Designing a nanobody against ClpS

An exposed patch of greasy side chains bordered by charged and polar groups poses a chemical problem: a binder must cover the nonpolar surface without stranding polar atoms away from water. The patch here belonged to the ATP-dependent Clp protease adapter protein ClpS from Pelagibacterium, and the binder was a 125-residue nanobody. All structures and outcomes below were predicted by a model, and none came from an experiment.

Target sequence: MSDTSTKQRTQTKLKTARPKLHKVILINDDYTPREFVVKVLESVFRLAEPQAESIMMTAHQKGAAVIAVYTKEIAETKADEAIELSQQFGFPLMVTTEPEE

Starting nanobody: QVQLQESGGGLVQAGGSLRLSCAASGRTSSINAMGWFRQAPGKEREFVATILLAIGLTYYTDSVKGRFTISRDNAKNTVYLQMNSLKPDDTAVYYCAAGSPRWDGITLGSAYAYWGQGTQVTVSS

Computed backbone of the complex, before any changes:
């Protein structure tokens, strides 16, 4: 067996024991009223009104906006809460999560 | 089943104020919106205001914007309609309504399944 293949060090990134963070992302849609989106951002994500309005406008202008960053479990819970609240009224609001890297 | 009990109607002079109340009882977990409609003599019933109970978002018909305020007290399962700067044209029977309206792409639908018996509001000149 080649010593080169067994001695070849894998140059892996240093890994922390801490859980990876996840972004919660608001996806624009043309149907959910803007005032409802702002209220969801305020109530589920505890954002101040100016920040919630800025995020809503970013999603409108750019198609998506980062709402917040949490650990994976919290990010998924918050995204689900936002979606479930909007579904009570039939709004097609979409909130997703993805690793921050 | 949800029962609605209105109160607070009456006679008031133009420019005056009234506050209507509507208390919901029964299976109130089955509703997500409460609101007010009114019907003047010889006219069709018209939408006045609604509030989305879980999130507190409000909607008003144009003729009452800036004069009427709908609010909620979720602990008491009660909504209020504060009516300021009343005009004779506001004279009507006011009905509380409750239900689970859903967005249809244009509006929240008008599927309010539960109605109060109405309370008379009369605004004299």
């Amino acid at each position: 067996m080649s010593d080169t293949s067994t001695k070849q060090r894998t140059q892996t990134k240093l890994k922390t024991a801490r859980p990876k963070l996840h972004k919660v992302i608001l996806i624009n849609d043309d149907y959910t009223p803007r005032e409802f989106v702002v209220k969801v951002l305020e109530s589920v994500f505890r954002l101040a009104e100016p920040q919630a309005e800025s995020i809503m406008m970013t999603a409108h202008q750019k198609g998506a906006a980062v709402i917040a960053v949490y650990t994976k479990e919290i990010a998924e819970t918050k995204a689900d809460e936002a979606i479930e609240l909007s579904q009570q009224f039939g709004f097609p609001l979409m909130v997703t999560t993805e690793p921050e890297e | 089943q949800v029962q609605l009990q209105e109160s607070g109607g009456g006679l008031v002079q133009a420019g005056g104020s009234l506050r209507l109340s509507c208390a919901a009882s029964g299976r109130t977990s089955s509703i997500n919106a409460m609101g007010w409609f009114r019907q003047a003599p010889g006219k069709e019933r018209e939408f006045v205001a609604t509030i989305l109970l879980a999130i507190g978002l409000t909607y008003y018909t144009d003729s009452v914007k800036g004069r009427f305020t709908i609010s909620r007290d979720n602990a008491k399962n009660t909504v209020y309609l504060q009516m300021n700067s009343l005009k004779p044209d506001d004279t009507a029977v006011y009905y509380c309504a409750a239900g689970s309206p859903r967005w249809d792409g244009i509006t929240l639908g008008s599927a309010y399944a539960y109605w109060g018996q109405g309370t008379q509001v009369t605004v004299s000149s």

Numbering runs sequentially along each chain, not by an antibody scheme. The target offered helical residues, including Glu35, Phe36, Lys39, Val40, Leu85 and Phe89, and a loop carrying Gly90 and Phe91. Every replacement was made in the nanobody, and each mutant was compared with the incumbent, the best design up to that point.

Mutant 1. I55L changed a CDR2 isoleucine that lay against the target's Phe36, Lys39, Val40 and Leu85. The mutant came out behind in the prediction, and the starting design stayed. No reliable binding arrangement emerged, so the contacts could not explain why moving one methyl branch was costly in this setting.

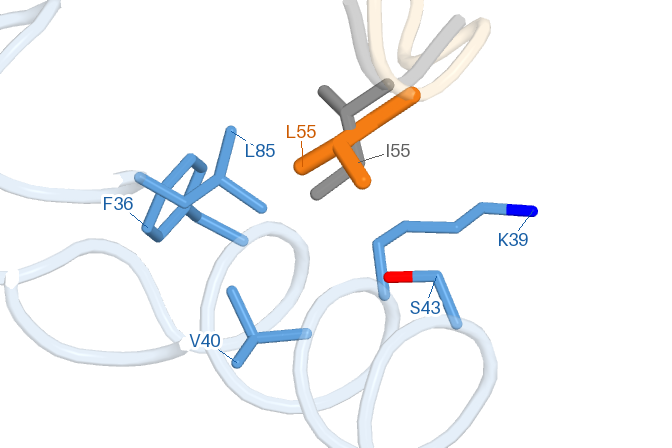
I55L beside target Phe36, Lys39, Val40 and Leu85, with the old side chain gray, the new one orange and target residues blue. The close-ups each come from a single predicted structure, whose polar contacts are dashed; only those that persist from model to model count as bonds in the text.

Mutant 2. P101S and W103L altered CDR3. Pro101 grazed target Gln88 and Phe89, while Trp103 touched Pro33, Gly90 and Phe91, hydrogen-bonded to the Tyr31 backbone and made a backbone-to-backbone hydrogen bond with Phe89. The pair was computed to be unfavorable, and the complex was uncertain. Losing the indole or loosening the loop could have been responsible.

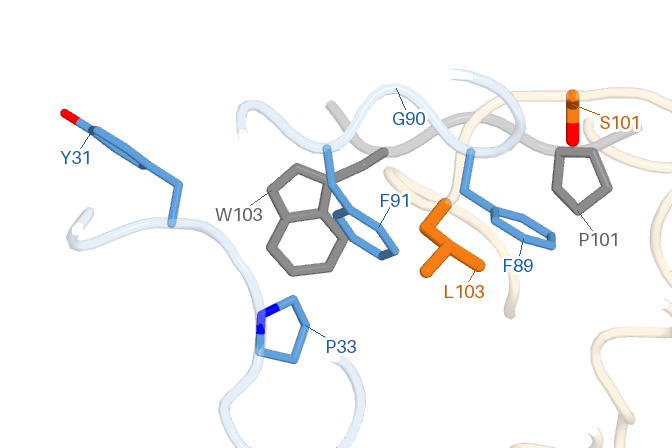
Overlay of W103L and P101S near target Tyr31, Pro33, Phe89, Gly90 and Phe91.

Mutant 3. P101R and L108V replaced CDR3 residues at the fringe, Pro101 brushing target Gln88 and Phe89, and Leu108 brushing Phe89 and Phe91. This mutant was predicted to bind worse. The model could not place it with confidence, and such light original contacts offered little explanation.

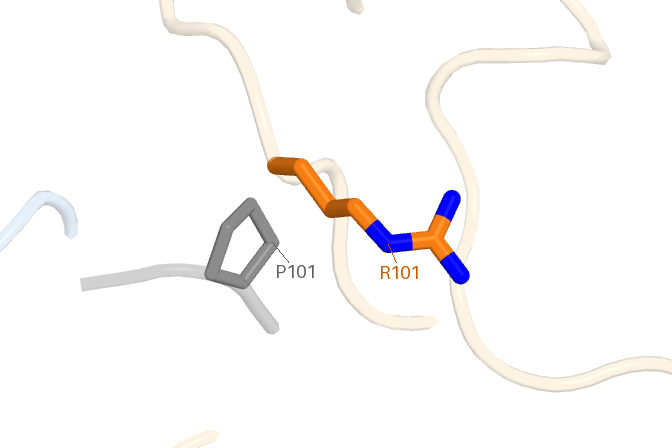
P101R, with no target residue close enough to be drawn.

Mutant 4. L52I changed a CDR2 leucine resting on target Phe89, and G105P a CDR3 glycine that only skimmed target Tyr31. Together they were predicted to be damaging, leaving the docking unresolved. Isoleucine branches nearer the backbone and proline restricts it, so either might have distorted a loop.

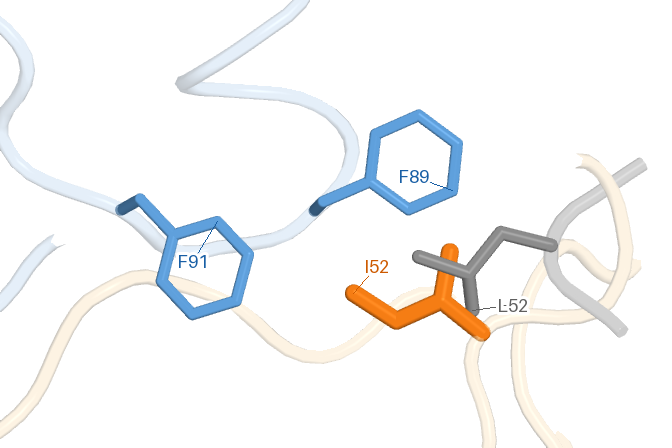
L52I near target Phe89 and Phe91.

Mutant 5. I55M and L57V changed Ile55, on target Phe36, Lys39, Val40 and Leu85, and Leu57, on Glu35 and Phe36. The mutant came out behind in the prediction, so the starting design remained the incumbent. No dependable contacts could be read, although valine may have been too short to reach the helix.

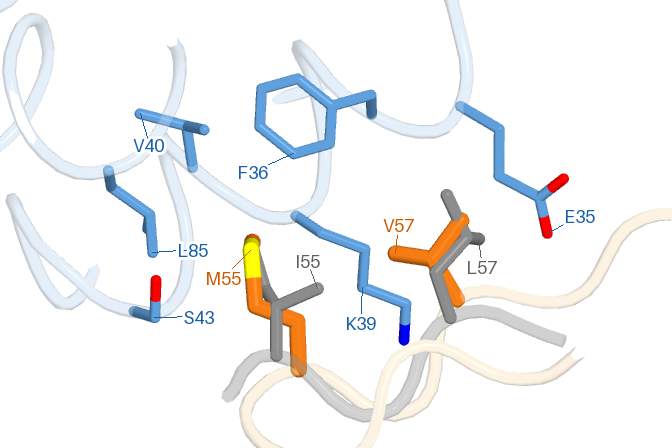
I55M and L57V beside target Glu35, Phe36, Lys39, Val40 and Leu85.

Mutant 6. L57M and P101V replaced the leucine on target Glu35 and Phe36 and the proline grazing Gln88 and Phe89. The combination was computed to be favorable and became the incumbent. Met57 and Val101 kept the same partners as their predecessors. Flexible methionine may have fitted the helix more closely, or valine may have eased the CDR3 backbone, but neither was tested alone.

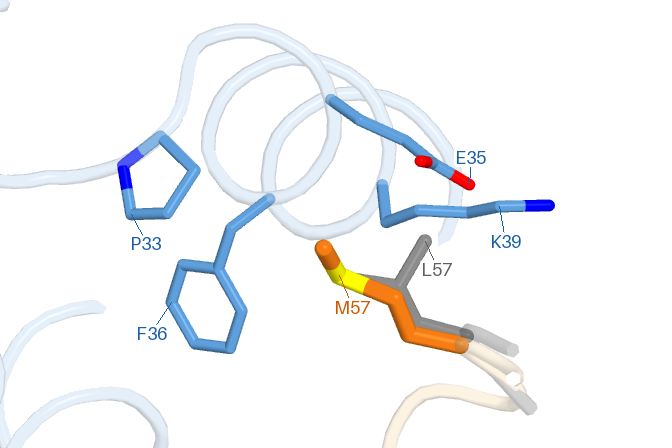
L57M near target Pro33, Glu35, Phe36 and Lys39.

Mutant 7. L52H and R102N replaced two residues lying on target Phe89, of which Arg102 also hydrogen-bonded to the backbone of Gln87 and Gln88. The mutant was predicted to bind far worse and was dropped. Its placement was unreliable; short polar side chains plausibly covered the phenyl ring less well than leucine and the carbon stem of arginine.

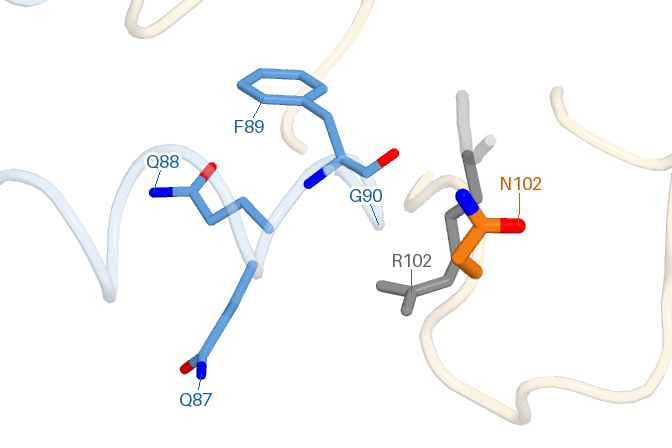
Overlay of R102N near target Gln87, Gln88, Phe89 and Gly90.

Mutant 8. I31V shortened a CDR1 residue with no lasting target contact. W103H changed the tryptophan that now lay on target Gly90 and Phe91 and shared a backbone hydrogen bond with Phe89. The mutant came out ahead in the prediction, and both replacements were kept. His103 preserved those interactions and Val31 stayed off the target, while the binder's Asn32 lost its hydrogen bond to the Gln88 backbone. A smaller ring apparently sufficed, though the contacts did not account for the gain.

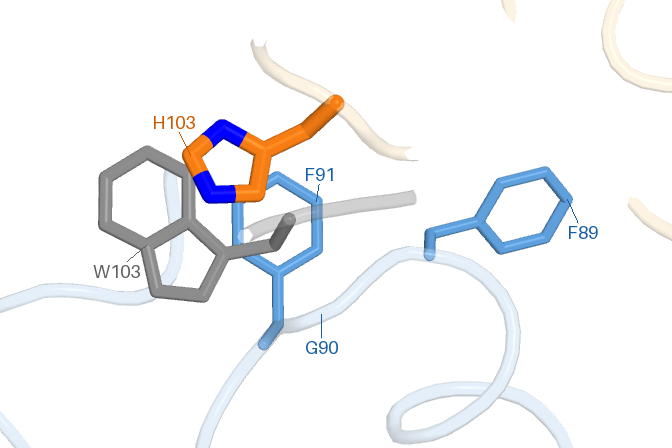
Overlay of W103H beside target Phe89, Gly90 and Phe91.

Mutant 9. N32R in CDR1 and R102H in CDR3 changed two residues touching target Phe89. They were computed to be strongly unfavorable, and mutant 8 stood. Yet Arg32 reached Gln88 as well as Phe89, and His102 touched Phe89 and Gly90 and hydrogen-bonded to the Gly90 backbone. Added contacts thus did not guarantee a better design, and they left this loss unexplained.

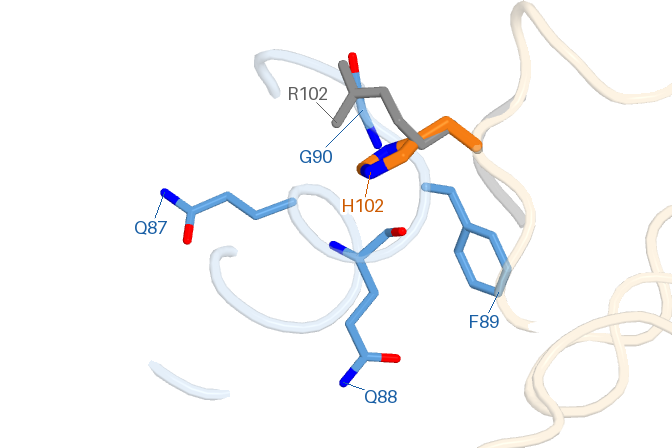
R102H near target Gln87, Gln88, Phe89 and Gly90.

Mutant 10. N32R was paired with L52K, again replacing two neighbors of target Phe89. This was predicted to be very damaging, with no trustworthy complex. Lysine may have put a charge where water could not reach it, although Arg32, shared with the previous mutant, was also a suspect.

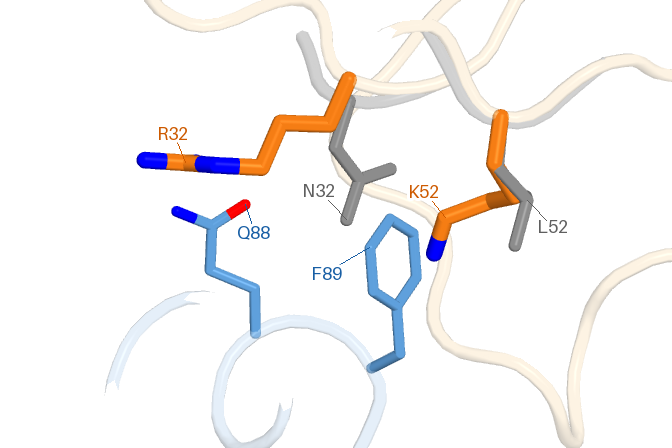
Overlay of L52K and N32R near target Gln88 and Phe89.

Mutant 11. I55L and Y59W changed CDR2, where Ile55 now touched target Phe36, Lys39 and Leu85, and Tyr59 had no consistent partner. The pair was predicted to be advantageous and was carried forward. Leu55 added Val40, and Trp59 reached Phe89. Elsewhere in the binder, Met57 gained Lys39, and His103 and Ile106 settled against Phe89 as Asn32 drew back. The larger indole probably helped enclose Phe89. I55L alone had been computed to be unfavorable in mutant 1, but the background had since changed, so the credit could not be divided.

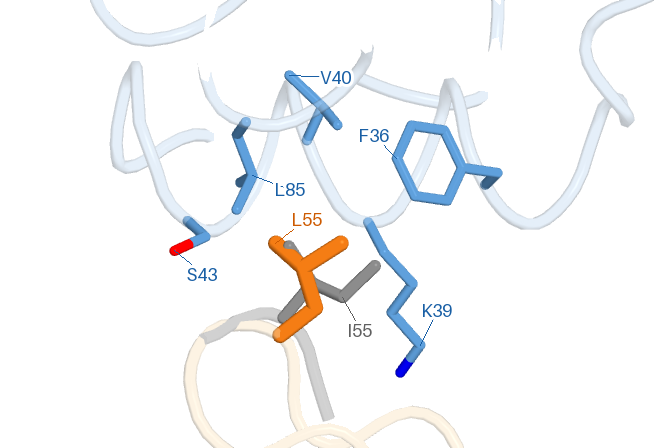
I55L beside target Phe36, Lys39, Val40 and Leu85.

Mutant 12. L52Y and H103M replaced the leucine on target Phe89 and the histidine that lay on Phe89, Gly90 and Phe91 and made the backbone hydrogen bond. The mutant came out far behind in the prediction, without a credible binding mode. Tyrosine may have crowded Phe89, and methionine offered no flat ring to the target loop.

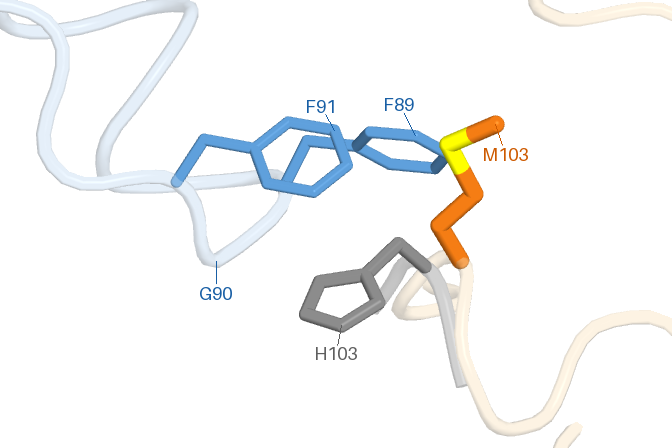
Overlay of H103M beside target Phe89, Gly90 and Phe91.

Mutant 13. L55P and R102K changed Leu55, on target Phe36, Lys39, Val40 and Leu85, and Arg102, on Phe89. Binding was predicted to be much worse, and the orientation was uncertain. Proline probably lacked the reach of leucine and constrained CDR2, while lysine kept the charge of arginine but not its flat end.

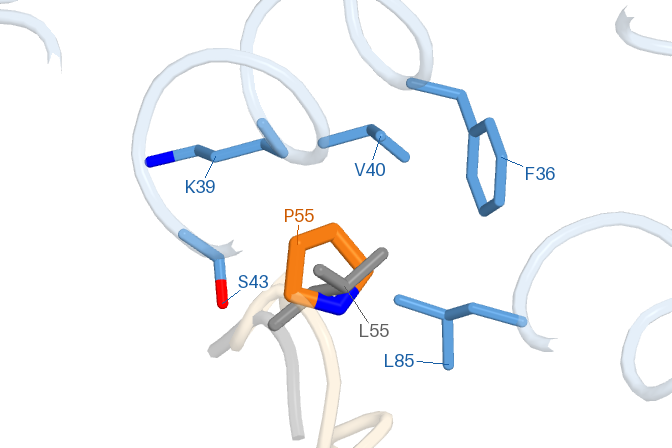
Overlay of L55P near target Phe36, Lys39, Val40 and Leu85.

Mutant 14. L55Q and W59I replaced that same leucine and the tryptophan on target Phe89. The pair was computed to be highly unfavorable, and no firm contacts were available. An amide among nonpolar helix residues and a smaller cover for Phe89 could have weakened both parts of the interface.

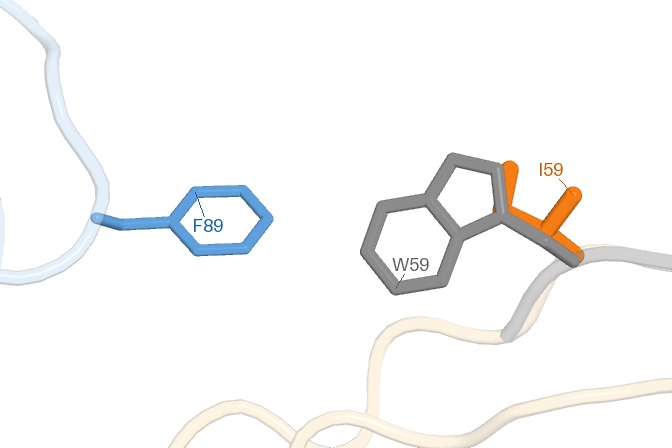
Overlay of W59I near target Phe89.

Mutant 15. N32D and H103F changed Asn32, by now only brushing target Gln88 and Phe89, and His103, on Phe89, Gly90 and Phe91. They were predicted to be severely damaging, so mutant 11 remained the incumbent. The complex was poorly defined. Phenylalanine lacked the ring NH common to histidine and tryptophan, but the new charge at 32 could equally have mattered.

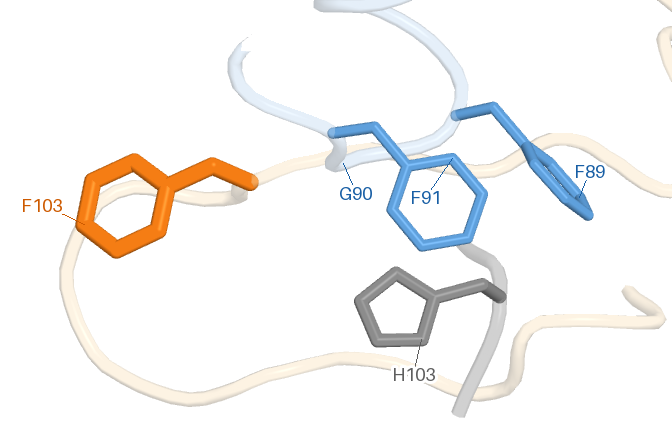
Overlay of H103F beside target Phe89, Gly90 and Phe91.

Mutant 16. G105E replaced a CDR3 glycine that no longer touched the target steadily. The mutant was predicted to bind better and became the incumbent. Glu105 also had no stable partner, so direct contacts did not explain the gain. It may have limited the loop's flexibility or altered the overall charge usefully.

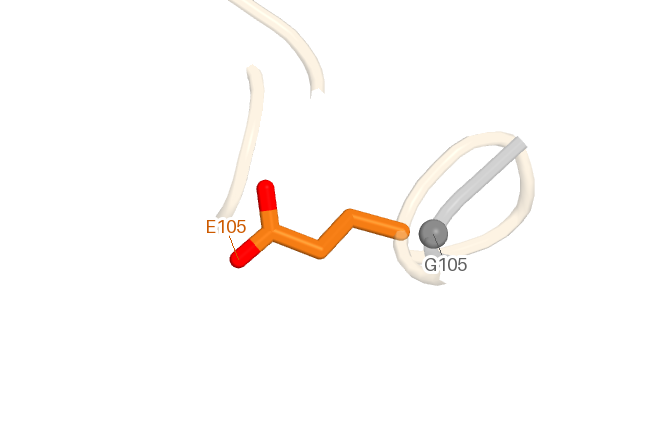
G105E, with no target residue close enough to be drawn.

Mutant 17. L52F enlarged the leucine resting on target Phe89. It came out far behind in the prediction and was not kept. Phe52 still touched Phe89, and the binder's Leu55 now did too, but Trp59 and Ile106 lost that ring and Ala54 lost target Leu85. The extra bulk seemed to displace its neighbors.

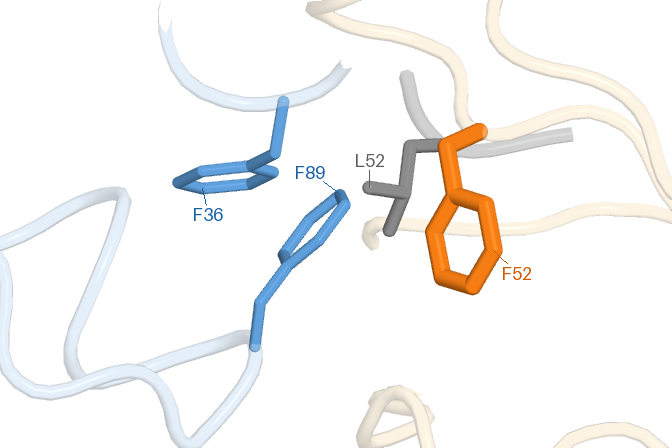
L52F near target Phe36 and Phe89.

The best design overall was mutant 16, carrying I31V, I55L, L57M, Y59W, P101V, W103H and G105E. It came out far ahead of the start in the prediction, with a confidently modelled interface.

Final nanobody: QVQLQESGGGLVQAGGSLRLSCAASGRTSSVNAMGWFRQAPGKEREFVATILLALGMTWYTDSVKGRFTISRDNAKNTVYLQMNSLKPDDTAVYYCAAGSVRHDEITLGSAYAYWGQGTQVTVSS

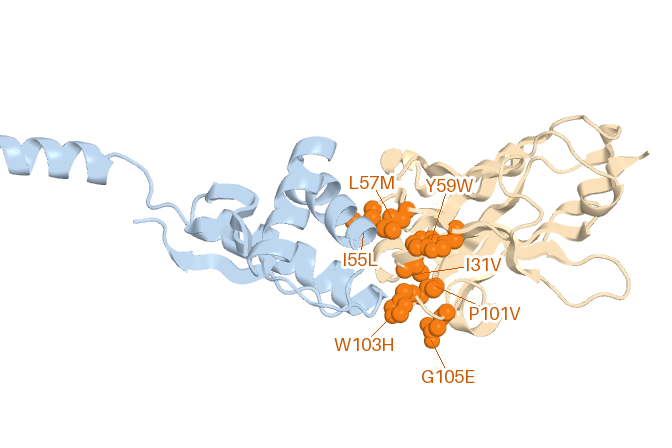
The final complex, with the target pale blue, the binder pale orange and side chains that differ from the start as orange spheres.

The predictions favored a binder that surrounded target Phe89 with Leu52, Trp59, Arg102, His103 and Ile106. Position 52 appeared to need the size and shape of leucine, and 59 suited a large aromatic. At 103 they favored a nitrogen-bearing ring against target Gly90 and Phe91, with the backbone hydrogen bond to Phe89 intact. Nonpolar CDR2 side chains covered the rest of the target site: Ala54 on Leu85, Leu55 on Phe36, Lys39 and Val40, and Met57 on Glu35, Phe36 and Lys39.

The clearest thing to avoid was extra bulk at binder position 52. The predictions also disfavored mutants with polar residues at 52 or 55, proline at 55, charge at 32, or a substitute for Arg102, though that evidence came only from paired replacements.